# Side-chain substitutions in a minibinder against a DUF1367 family protein

The target is a DUF1367 family protein from the Pseudomonadaceae, and the sequence studied may represent a single domain of it.

Target sequence: MAEVWLVKQADGSVRAMSEHDADRLRKMKIGEPFKADIKKPRNGKHHRLGFHMLQWVFDNQDRYDVFEDFLVEMKLRTGHYQEHITCNGVVTYVPKSLAFENMDEIEWSEWRSKAINVILKYFMPDMNHPDFERAVAQVIGYD

The site comprises a helical stretch bearing Trp56, Asp59 and Asn60, an adjoining loop with Asp62 and Asp65, a second loop with Met124 and Met127, and a helix bearing Arg134 and Gln138. The binder is a 67-residue miniprotein that presents two helices to this surface.

Starting binder sequence: QREEAERFFEASLRFYQRRLASLLRQMRENAENGADPETRRKVYRKMFRFTEQFAIVLSRYLRALRQ

Predicted structure:
Amino acid sequence: MAEVWLVKQADGSVRAMSEHDADRLRKMKIGEPFKADIKKPRNGKHHRLGFHMLQWVFDNQDRYDVFEDFLVEMKLRTGHYQEHITCNGVVTYVPKSLAFENMDEIEWSEWRSKAINVILKYFMPDMNHPDFERAVAQVIGYD
Amino acid sequence: QREEAERFFEASLRFYQRRLASLLRQMRENAENGADPETRRKVYRKMFRFTEQFAIVLSRYLRALRQ
């Protein structure tokens, strides 16, 4: 399935975001109907802010030396995993993508709150929630 | 207003003071144990990140005091 990025215009119409996206649409005949599944990404800002917050926490903890290992723990503790049961009945937990850009504002806020609770419980127990939020916003520029 | 800003800065200062102490301890341990260069560079990178982050915190605190 080809991925095409689209931008809604002021008049309500939809156009390709870039010339690359437009080139993909040019393969369709003018006037020919086609079917598209439109996925509304929540916010590229959520993606950047989420990973910047996680990076700041990683920089200020010493349990993990590799960011990816820290990320696995965060995924598991915030419920972002799949259960896989082997033929022997052994349950394994496979972390899955956080997909911040696919979260709406409610989902984003709920994940962020859960993640901060995990961080304050396991990585930064000497900080309360408001102080953590202020510290993160000051460093990553999110006011 | 001033008291609130001082309270938030004191909480941040306590956190960063503990972080600095931990990083200095890691540097001493690396030196005592003859840690390889990559292990030493990991701690140095953490120290540079610390200084960047604390400078931001201090700058914002000083700016808040002028308001």
């Amino acid at each position: 399935m080809a991925e095409v990025w689209l931008v809604k215009q002021a008049d309500g119409s939809v156009r390709a975001m870039s010339e690359h996206d437009a080139d993909r649409l040019r393969k369709m005949k003018i006037g020919e109907p086609f079917k598209a599944d439109i996925k509304k990404p929540r916010n590229g800002k959520h993606h950047r802010l989420g990973f910047h917050m996680l990076q700041w926490v990683f920089d200020n903890q010493d349990r993990y030396d590799v960011f990816e290992d820290f990320l696995v723990e965060m995924k598991l503790r915030t419920g972002h995993y799949q259960e896989h049961i082997t033929c022997n009945g052994v349950v394994t937990y496979v972390p899955k993508s956080l997909a911040f850009e696919n979260m709406d504002e409610i989902e984003w806020s709920e994940w962020r709150s859960k993640a901060i609770n995990v961080i304050l419980k396991y990585f930064m127990p000497d900080m309360n929630h408001p102080d953590f939020e202020r510290a993160v916003a000051q460093v990553i520029g999110y006011d | 207003q001033r008291e609130e800003a001082e309270r938030f800065f004191e909480a941040s200062l306590r956190f960063y003071q503990r972080r600095l102490a931990s990083l200095l301890r890691q540097m001493r341990e690396n030196a005592e144990n003859g840690a390889d260069p990559e292990t030493r560079r990991k701690v140095y990178r953490k120290m540079f990140r610390f200084t960047e982050q604390f400078a931001i915190v201090l700058s914002r605190y000083l700016r808040a005091l002028r308001q």

All structures are computed, as is every judgement that binding rises, falls or holds; nothing is measured. Each design is built on, and compared with, the best one so far, called the incumbent. Substitutions always refer to the binder.

## 1. p.Arg49Tyr and p.Arg60Asn

Against the target, the variant with p.Arg49Tyr and p.Arg60Asn is predicted to perform far worse than the incumbent. Both arginines lie on binder helix 2, where Arg49 forms a salt bridge with the target's Asp59 and Arg60 hydrogen-bonds to the backbone of its Gln138. The variant cannot be placed reliably on the target, so its contacts are unknown and neither substitution can be singled out. The starting design remains the incumbent.

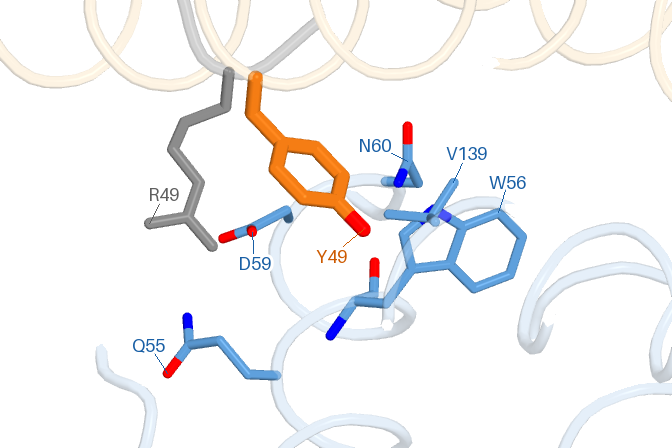
The p.Arg49Tyr substitution laid onto the earlier pose near target Trp56, Asp59 and Asn60, with the old side chain gray, the new one orange and target residues blue. Throughout, dashed lines are the polar contacts of just the one model drawn; the text counts only contacts that most of the models share.

## 2. p.Phe8Tyr and p.Phe15Trp

Following p.Phe8Tyr and p.Phe15Trp, both on helix 1, the target is expected to be bound less well than by the incumbent. Tyr8 rests against target Arg134, as phenylalanine does. Trp15 retains contact with target Asn60, Met124 and Met127 but loses Trp56, and the binder's Tyr16 no longer hydrogen-bonds to that tryptophan. The disturbance around Trp56 is a plausible cause, although the substitutions are not separated here. Neither is kept.

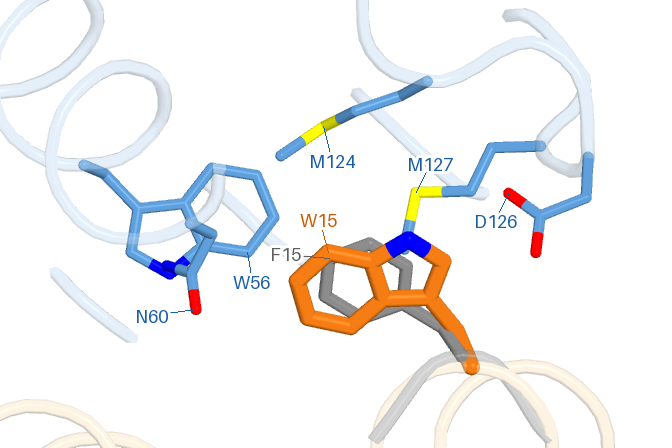
The p.Phe15Trp substitution among target Trp56, Asn60, Met124 and Met127.

## 3. p.Arg19Trp and p.Ser22Thr

With p.Arg19Trp and p.Ser22Thr in place, the binder is predicted to underperform the incumbent by a wide margin. In the incumbent, these helix 1 residues converge on target Asp62, Arg19 through a salt bridge and Ser22 through a hydrogen bond. Arg19 also binds the backbone of target Asp59. Tryptophan cannot supply the charge, and threonine adds a branch beside the hydroxyl, but with no dependable model of the complex these explanations remain conjecture. Both are discarded.

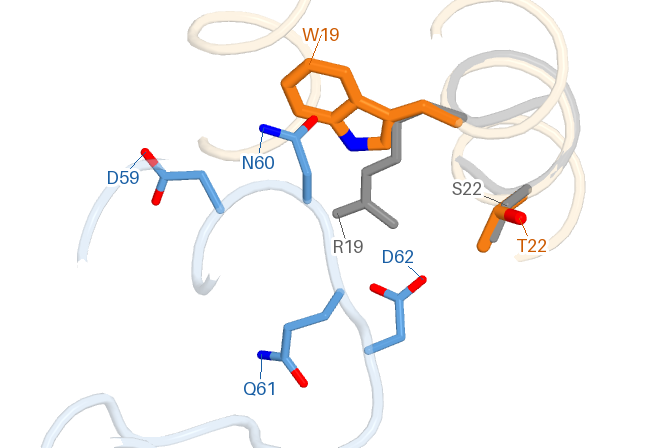
The p.Arg19Trp and p.Ser22Thr substitutions laid onto the earlier pose beside target Asp59, Asn60, Gln61 and Asp62.

## 4. p.Lys42Ile and p.Arg60Asn

Against the target, the variant with p.Lys42Ile and p.Arg60Asn performs better than the incumbent in the prediction. Lys42, on helix 2, has no persistent partner, whereas isoleucine lies against target Asp65. The binder's new Asn60 gives up the backbone hydrogen bond to target Gln138 but still touches that residue, now joined by binder Ile56. Closer packing may account for the gain, which belongs to the pair. Since asparagine is accommodated here, suspicion for design 1 shifts toward Tyr49. This variant becomes the incumbent.

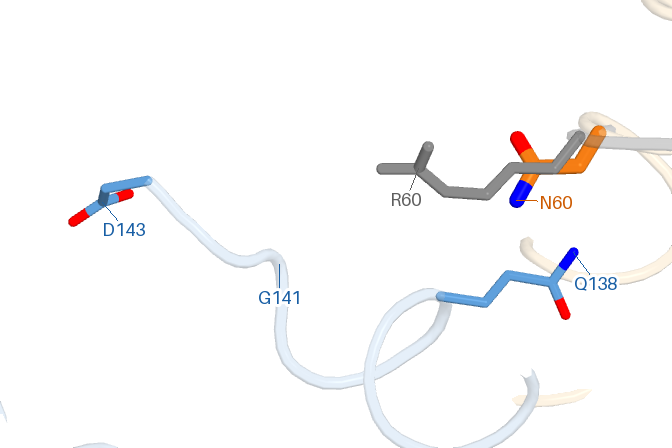
The p.Arg60Asn substitution near target Gln138, Gly141 and Asp143.

## 5. p.Phe15Trp

Following p.Phe15Trp alone, the target is predicted to be bound worse than by the incumbent. The indole gains a hydrogen bond to target Asp126, with which binder Arg18 also forms a salt bridge. As in design 2, however, position 15 loses contact with target Trp56, and so does the hydrogen bond from binder Tyr16. The larger ring apparently fits this hydrophobic patch less well, and the added polar contacts do not compensate. Phe15 stays.

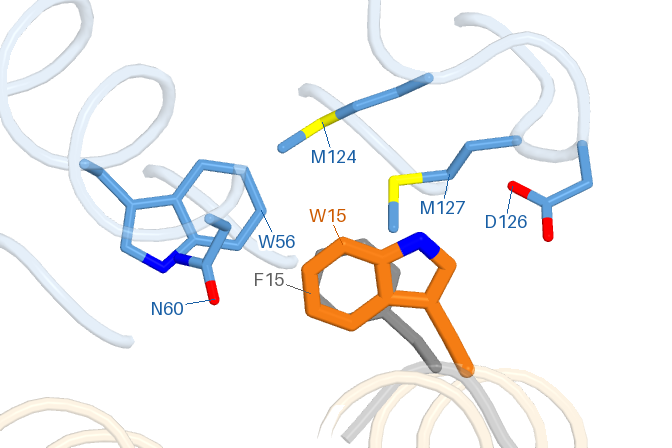
The p.Phe15Trp substitution with target Trp56, Asn60, Met124, Asp126 and Met127.

## 6. p.Phe8Tyr

With p.Phe8Tyr in place, the binder roughly matches the incumbent in predicted binding. Phe8 lies across target Asp131, Arg134 and Ala135. Tyrosine keeps Arg134, shifts its other packing to Gln138, and hydrogen-bonds to Gln138 and the Ala135 backbone. These bonds may merely repay the cost of removing the hydroxyl from water. The result points to Trp15 as the liability in design 2, and the incumbent is unchanged.

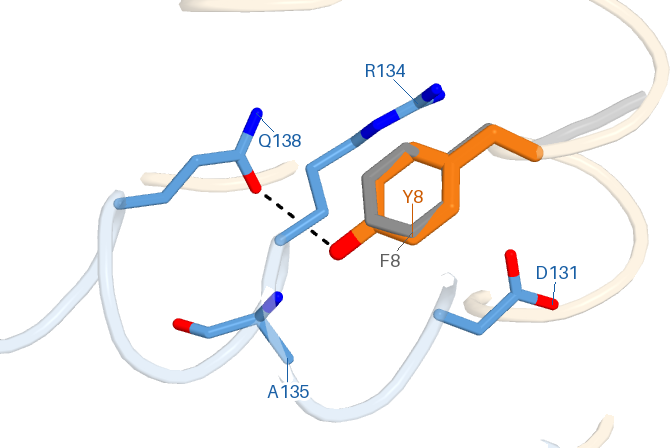
The p.Phe8Tyr substitution beside target Asp131, Arg134, Ala135 and Gln138.

## 7. p.Gln26Arg

Against the target, the p.Gln26Arg variant is computed to perform better than the incumbent. Gln26, on helix 1, hydrogen-bonds to target Asp62, whereas arginine forms salt bridges with both Asp62 and Asp65. A long cationic side chain suits this acidic loop, which probably explains the gain. Elsewhere, binder Lys46 acquires a hydrogen bond to the backbone of target Phe58, while binder Gln53 loses its bond to Trp56. Arg26 is carried forward in the new incumbent.

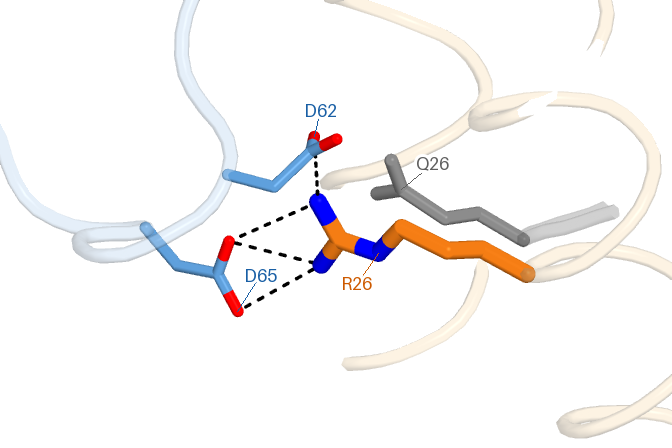
The p.Gln26Arg substitution facing target Asp62 and Asp65.

## 8. p.Phe8Tyr and p.Gln53Glu

Following p.Phe8Tyr and p.Gln53Glu, modelled binding of the target is poorer than with the incumbent. Tyr8 again hydrogen-bonds to target Ala135 and Gln138. Gln53, on helix 2, lies against target Trp56 and Val139 and hydrogen-bonds to Asp59 and Asn60. Glutamate preserves the packing and bonds to Trp56 and Asn60, but brings a negative charge close to Asp59. Binder Tyr16 also loses its bond to Trp56. Since Tyr8 alone is neutral on the previous incumbent, repulsion at position 53 is the likelier cause. Neither is retained.

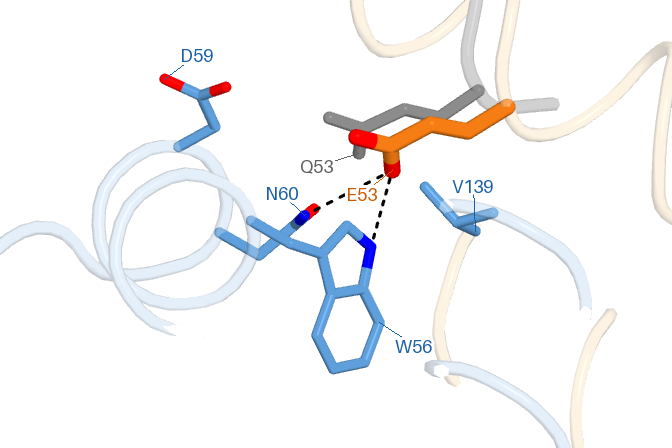
The p.Gln53Glu substitution among target Trp56, Asp59, Asn60 and Val139.

## 9. p.Tyr16Gln

With p.Tyr16Gln in place, the binder is expected to fall far short of the incumbent. Tyr16, on helix 1, hydrogen-bonds to target Trp56, whereas glutamine makes no lasting contact with the target. The neighbouring Phe15 also comes away from Trp56, and binder Gln53 exchanges Asp59 for Trp56 as a hydrogen-bonding partner. The tyrosine therefore seems to help organise this region, with a reach and rigidity that glutamine lacks. Tyr16 stays.

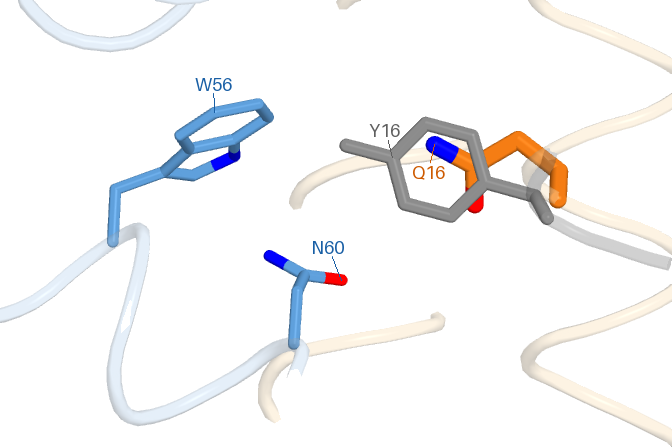
The p.Tyr16Gln substitution near target Trp56 and Asn60.

## 10. p.Lys46Arg and p.Arg49Ala

Against the target, the variant with p.Lys46Arg and p.Arg49Ala is predicted to perform on par with the incumbent. Ala49 still touches target Asp59 but forfeits the salt bridges that arginine makes with Glu19 and Asp59. One helical turn away, Arg46 keeps lysine's bond to the target's Phe58 backbone, adds bonds to the Gln61 and Tyr64 backbones, and pairs with Asp65. Binder Arg45 also pairs with target Asp23. Gains and losses may cancel, but the charge at position 49 appears dispensable in this setting. The incumbent stands.

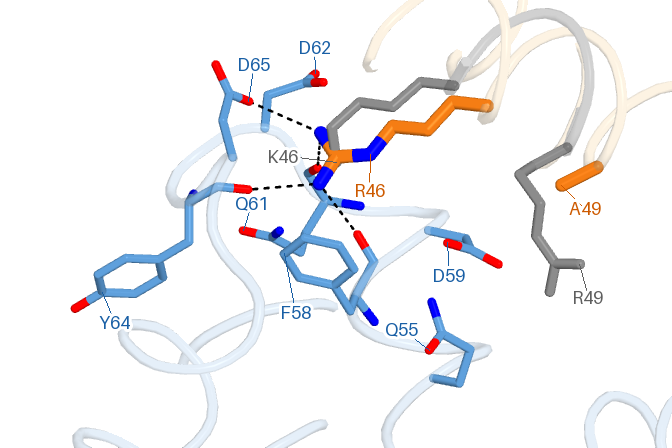
The p.Lys46Arg and p.Arg49Ala substitutions with target Phe58, Asp59, Gln61, Tyr64 and Asp65.

## 11. p.Tyr16Trp and p.Ile56Met

Following p.Tyr16Trp and p.Ile56Met, the target is predicted to be bound much worse than by the incumbent. Trp16 presses against target Trp56 and Asn60 without tyrosine's hydrogen bond, and binder Phe15 again loses Trp56. On helix 2, Met56 contacts target Val139 in place of Gln138, and the binder's Asn60 loses its bond to Gln138. The resemblance to design 9 suggests that aromatic bulk cannot replace Tyr16, though methionine may contribute. Both are set aside.

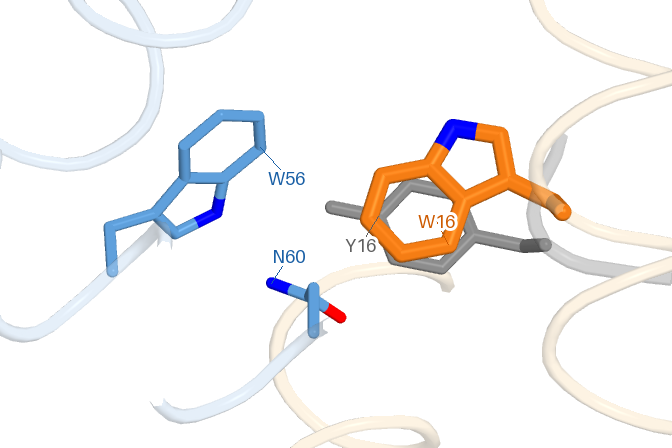
The p.Tyr16Trp substitution beside target Trp56 and Asn60.

## 12. p.Phe8Tyr and p.Arg49Ile

With p.Phe8Tyr and p.Arg49Ile in place, the binder markedly underperforms the incumbent in the prediction. Tyr8 lies on target Asp131 and Arg134 without its earlier hydrogen bonds. Ile49 touches target Asp59 but forms no salt bridges, while binder Tyr16 loses its bond to Trp56 and Gln53 its packing there. Because Ala49 is tolerated alongside Arg46, lost charge may be only part of the explanation; a branched hydrophobic group could also sit poorly against Asp59. The pair is not adopted.

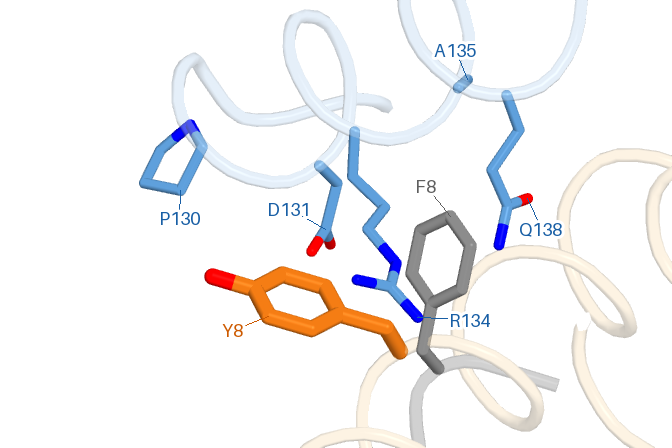
The p.Phe8Tyr substitution near target Asp131, Arg134, Ala135 and Gln138.

## 13. p.Ala5Arg and p.Ile56Leu

Against the target, the variant with p.Ala5Arg and p.Ile56Leu is expected to perform much like the incumbent. Position 5, early in helix 1, only grazes target Arg134 with either side chain. Leu56 moves from target Gln138 to Val139, and the binder's Asn60 loses its bond to Gln138. Methionine shows the same changes in design 11, so their harmlessness here further implicates Trp16 in that result. The incumbent is retained.

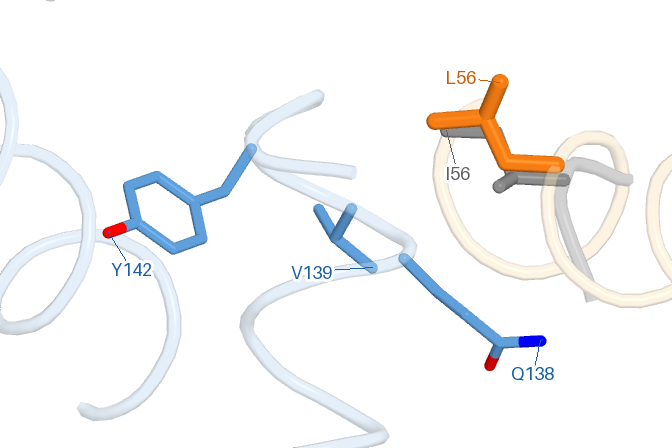
The p.Ile56Leu substitution with target Gln138, Val139 and Tyr142.

## 14. p.Ser12Ile

Following p.Ser12Ile, predicted binding of the target is weaker than with the incumbent. Ser12, between Phe8 and Phe15 on helix 1, has no stable target contact, and isoleucine only brushes target Met127, Asp131 and Ala135. Meanwhile, binder Phe15 loses Trp56 and binder Ile56 loses Gln138. The added bulk may displace better-placed neighbours while burying little surface itself. Serine is kept.

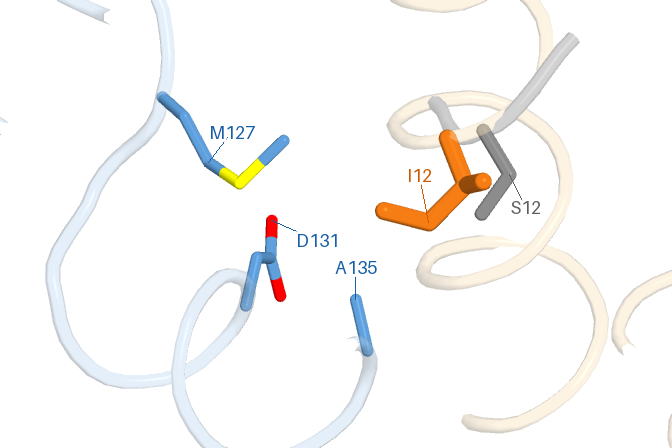
The p.Ser12Ile substitution near target Met127, Asp131 and Ala135.

## 15. p.Lys46Gly

With p.Lys46Gly in place, the binder is computed to match the incumbent, or nearly so. Glycine removes the hydrogen bond to the target's Phe58 backbone, and binder Arg19 loses its bond to the Asp59 backbone, while binder Gln53 regains one to Trp56. Although glycine generally destabilises helices, no clear penalty emerges, suggesting that the lysine contributes little. The incumbent is unchanged.

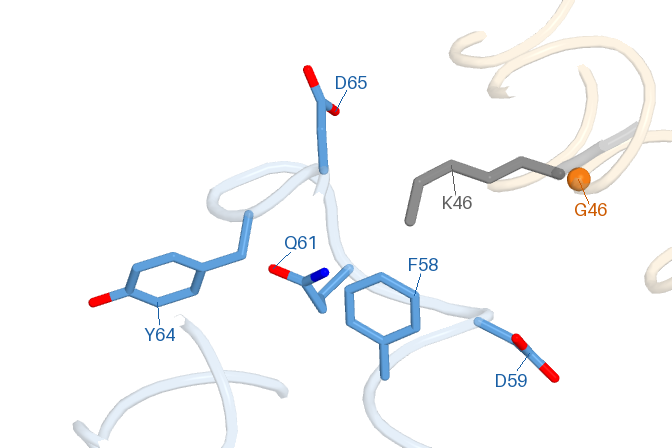
The p.Lys46Gly substitution beside target Phe58, Asp59, Gln61, Tyr64 and Asp65.

## 16. p.Phe15Leu

Against the target, the p.Phe15Leu variant is predicted to perform far worse than the incumbent. Leucine still touches target Trp56, Asn60 and Met124 but no longer reaches Met127. Further along helix 1, Arg19 and Arg26 both lose their salt bridges to target Asp62. Taken with the tryptophan variants, this suggests that the phenyl ring has the size and shape to span the patch and hold the helix in position. Phe15 is retained.

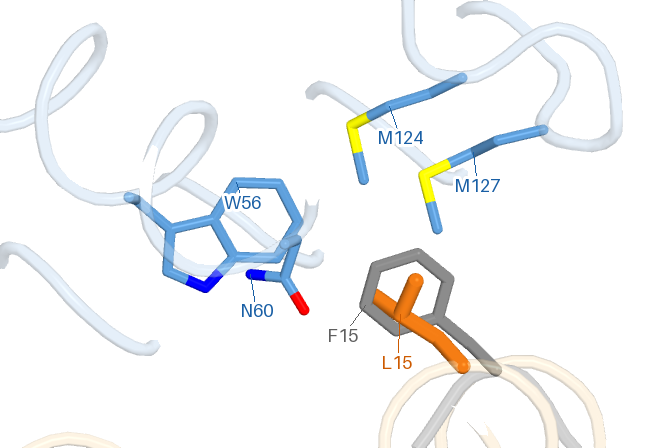
The p.Phe15Leu substitution among target Trp56, Asn60, Met124 and Met127.

## 17. p.Arg49Glu and p.Gln53Asn

Following p.Arg49Glu and p.Gln53Asn, the target is expected to be bound far less well than by the incumbent. Glu49 replaces the salt bridges to target Glu19 and Asp59 with a like charge beside Asp59. The shorter Asn53 keeps contact with target Val139 but loses Trp56 and the hydrogen bonds to Asp59 and Asn60. Binder Phe15 also leaves Trp56. Repulsion and lost reach are both credible causes, and neither substitution is carried forward.

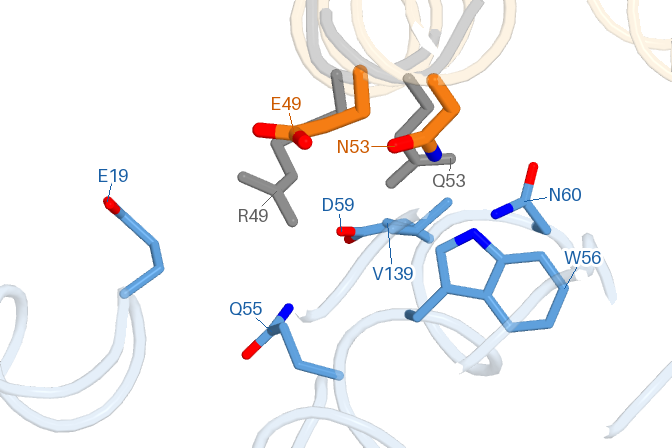
The p.Arg49Glu and p.Gln53Asn substitutions with target Glu19, Trp56, Asp59, Asn60 and Val139.

## The resulting binder and the preferences of the target

The best design overall is design 7, which carries p.Gln26Arg, p.Lys42Ile and p.Arg60Asn. It is predicted to bind far better than the starting design, and its interface is modelled with confidence.

Final binder sequence: QREEAERFFEASLRFYQRRLASLLRRMRENAENGADPETRRIVYRKMFRFTEQFAIVLSNYLRALRQ

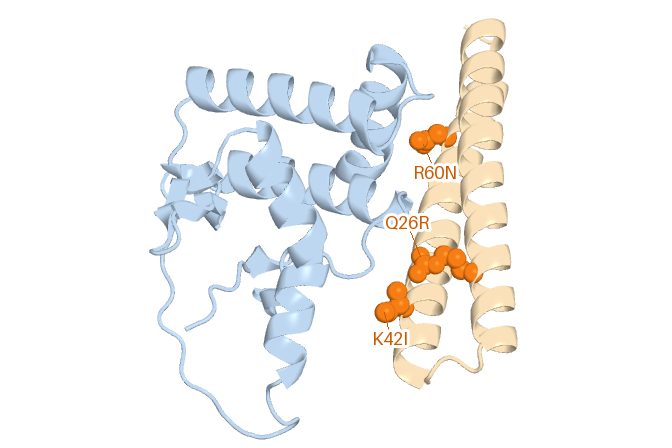
The whole final complex, with the target pale blue, the binder pale orange and side chains that differ from the start as orange spheres.

The predictions favour an interface centred on the target's Trp56. Binder position 15 needs phenylalanine, spanning Trp56 and the two methionines, and position 16 needs a tyrosine that hydrogen-bonds to Trp56. Every design that loses either contact with Trp56 is predicted to bind worse. Glutamine appears to suit position 53, being neutral and long enough to reach the target's Asp59 and Asn60.

Around this centre, the target's acidic residues favour positive partners: Arg26 for Asp62 and Asp65, Arg19 with Ser22 for Asp62, and Arg49 for Asp59, although alanine serves at 49 when accompanied by Arg46. Ile42 and the binder's Asn60 are favoured as a pair. Position 8 accepts phenylalanine or tyrosine, position 56 accepts isoleucine or leucine, and positions 5 and 46 appear permissive.

The predictions argue against resizing the ring at position 15, replacing Tyr16 or enlarging Ser12. With less certainty, since the evidence comes from paired substitutions, they also disfavour tryptophan at 19, bulky uncharged residues at 49, and acidic side chains at 49 or 53, close to the target's Asp59.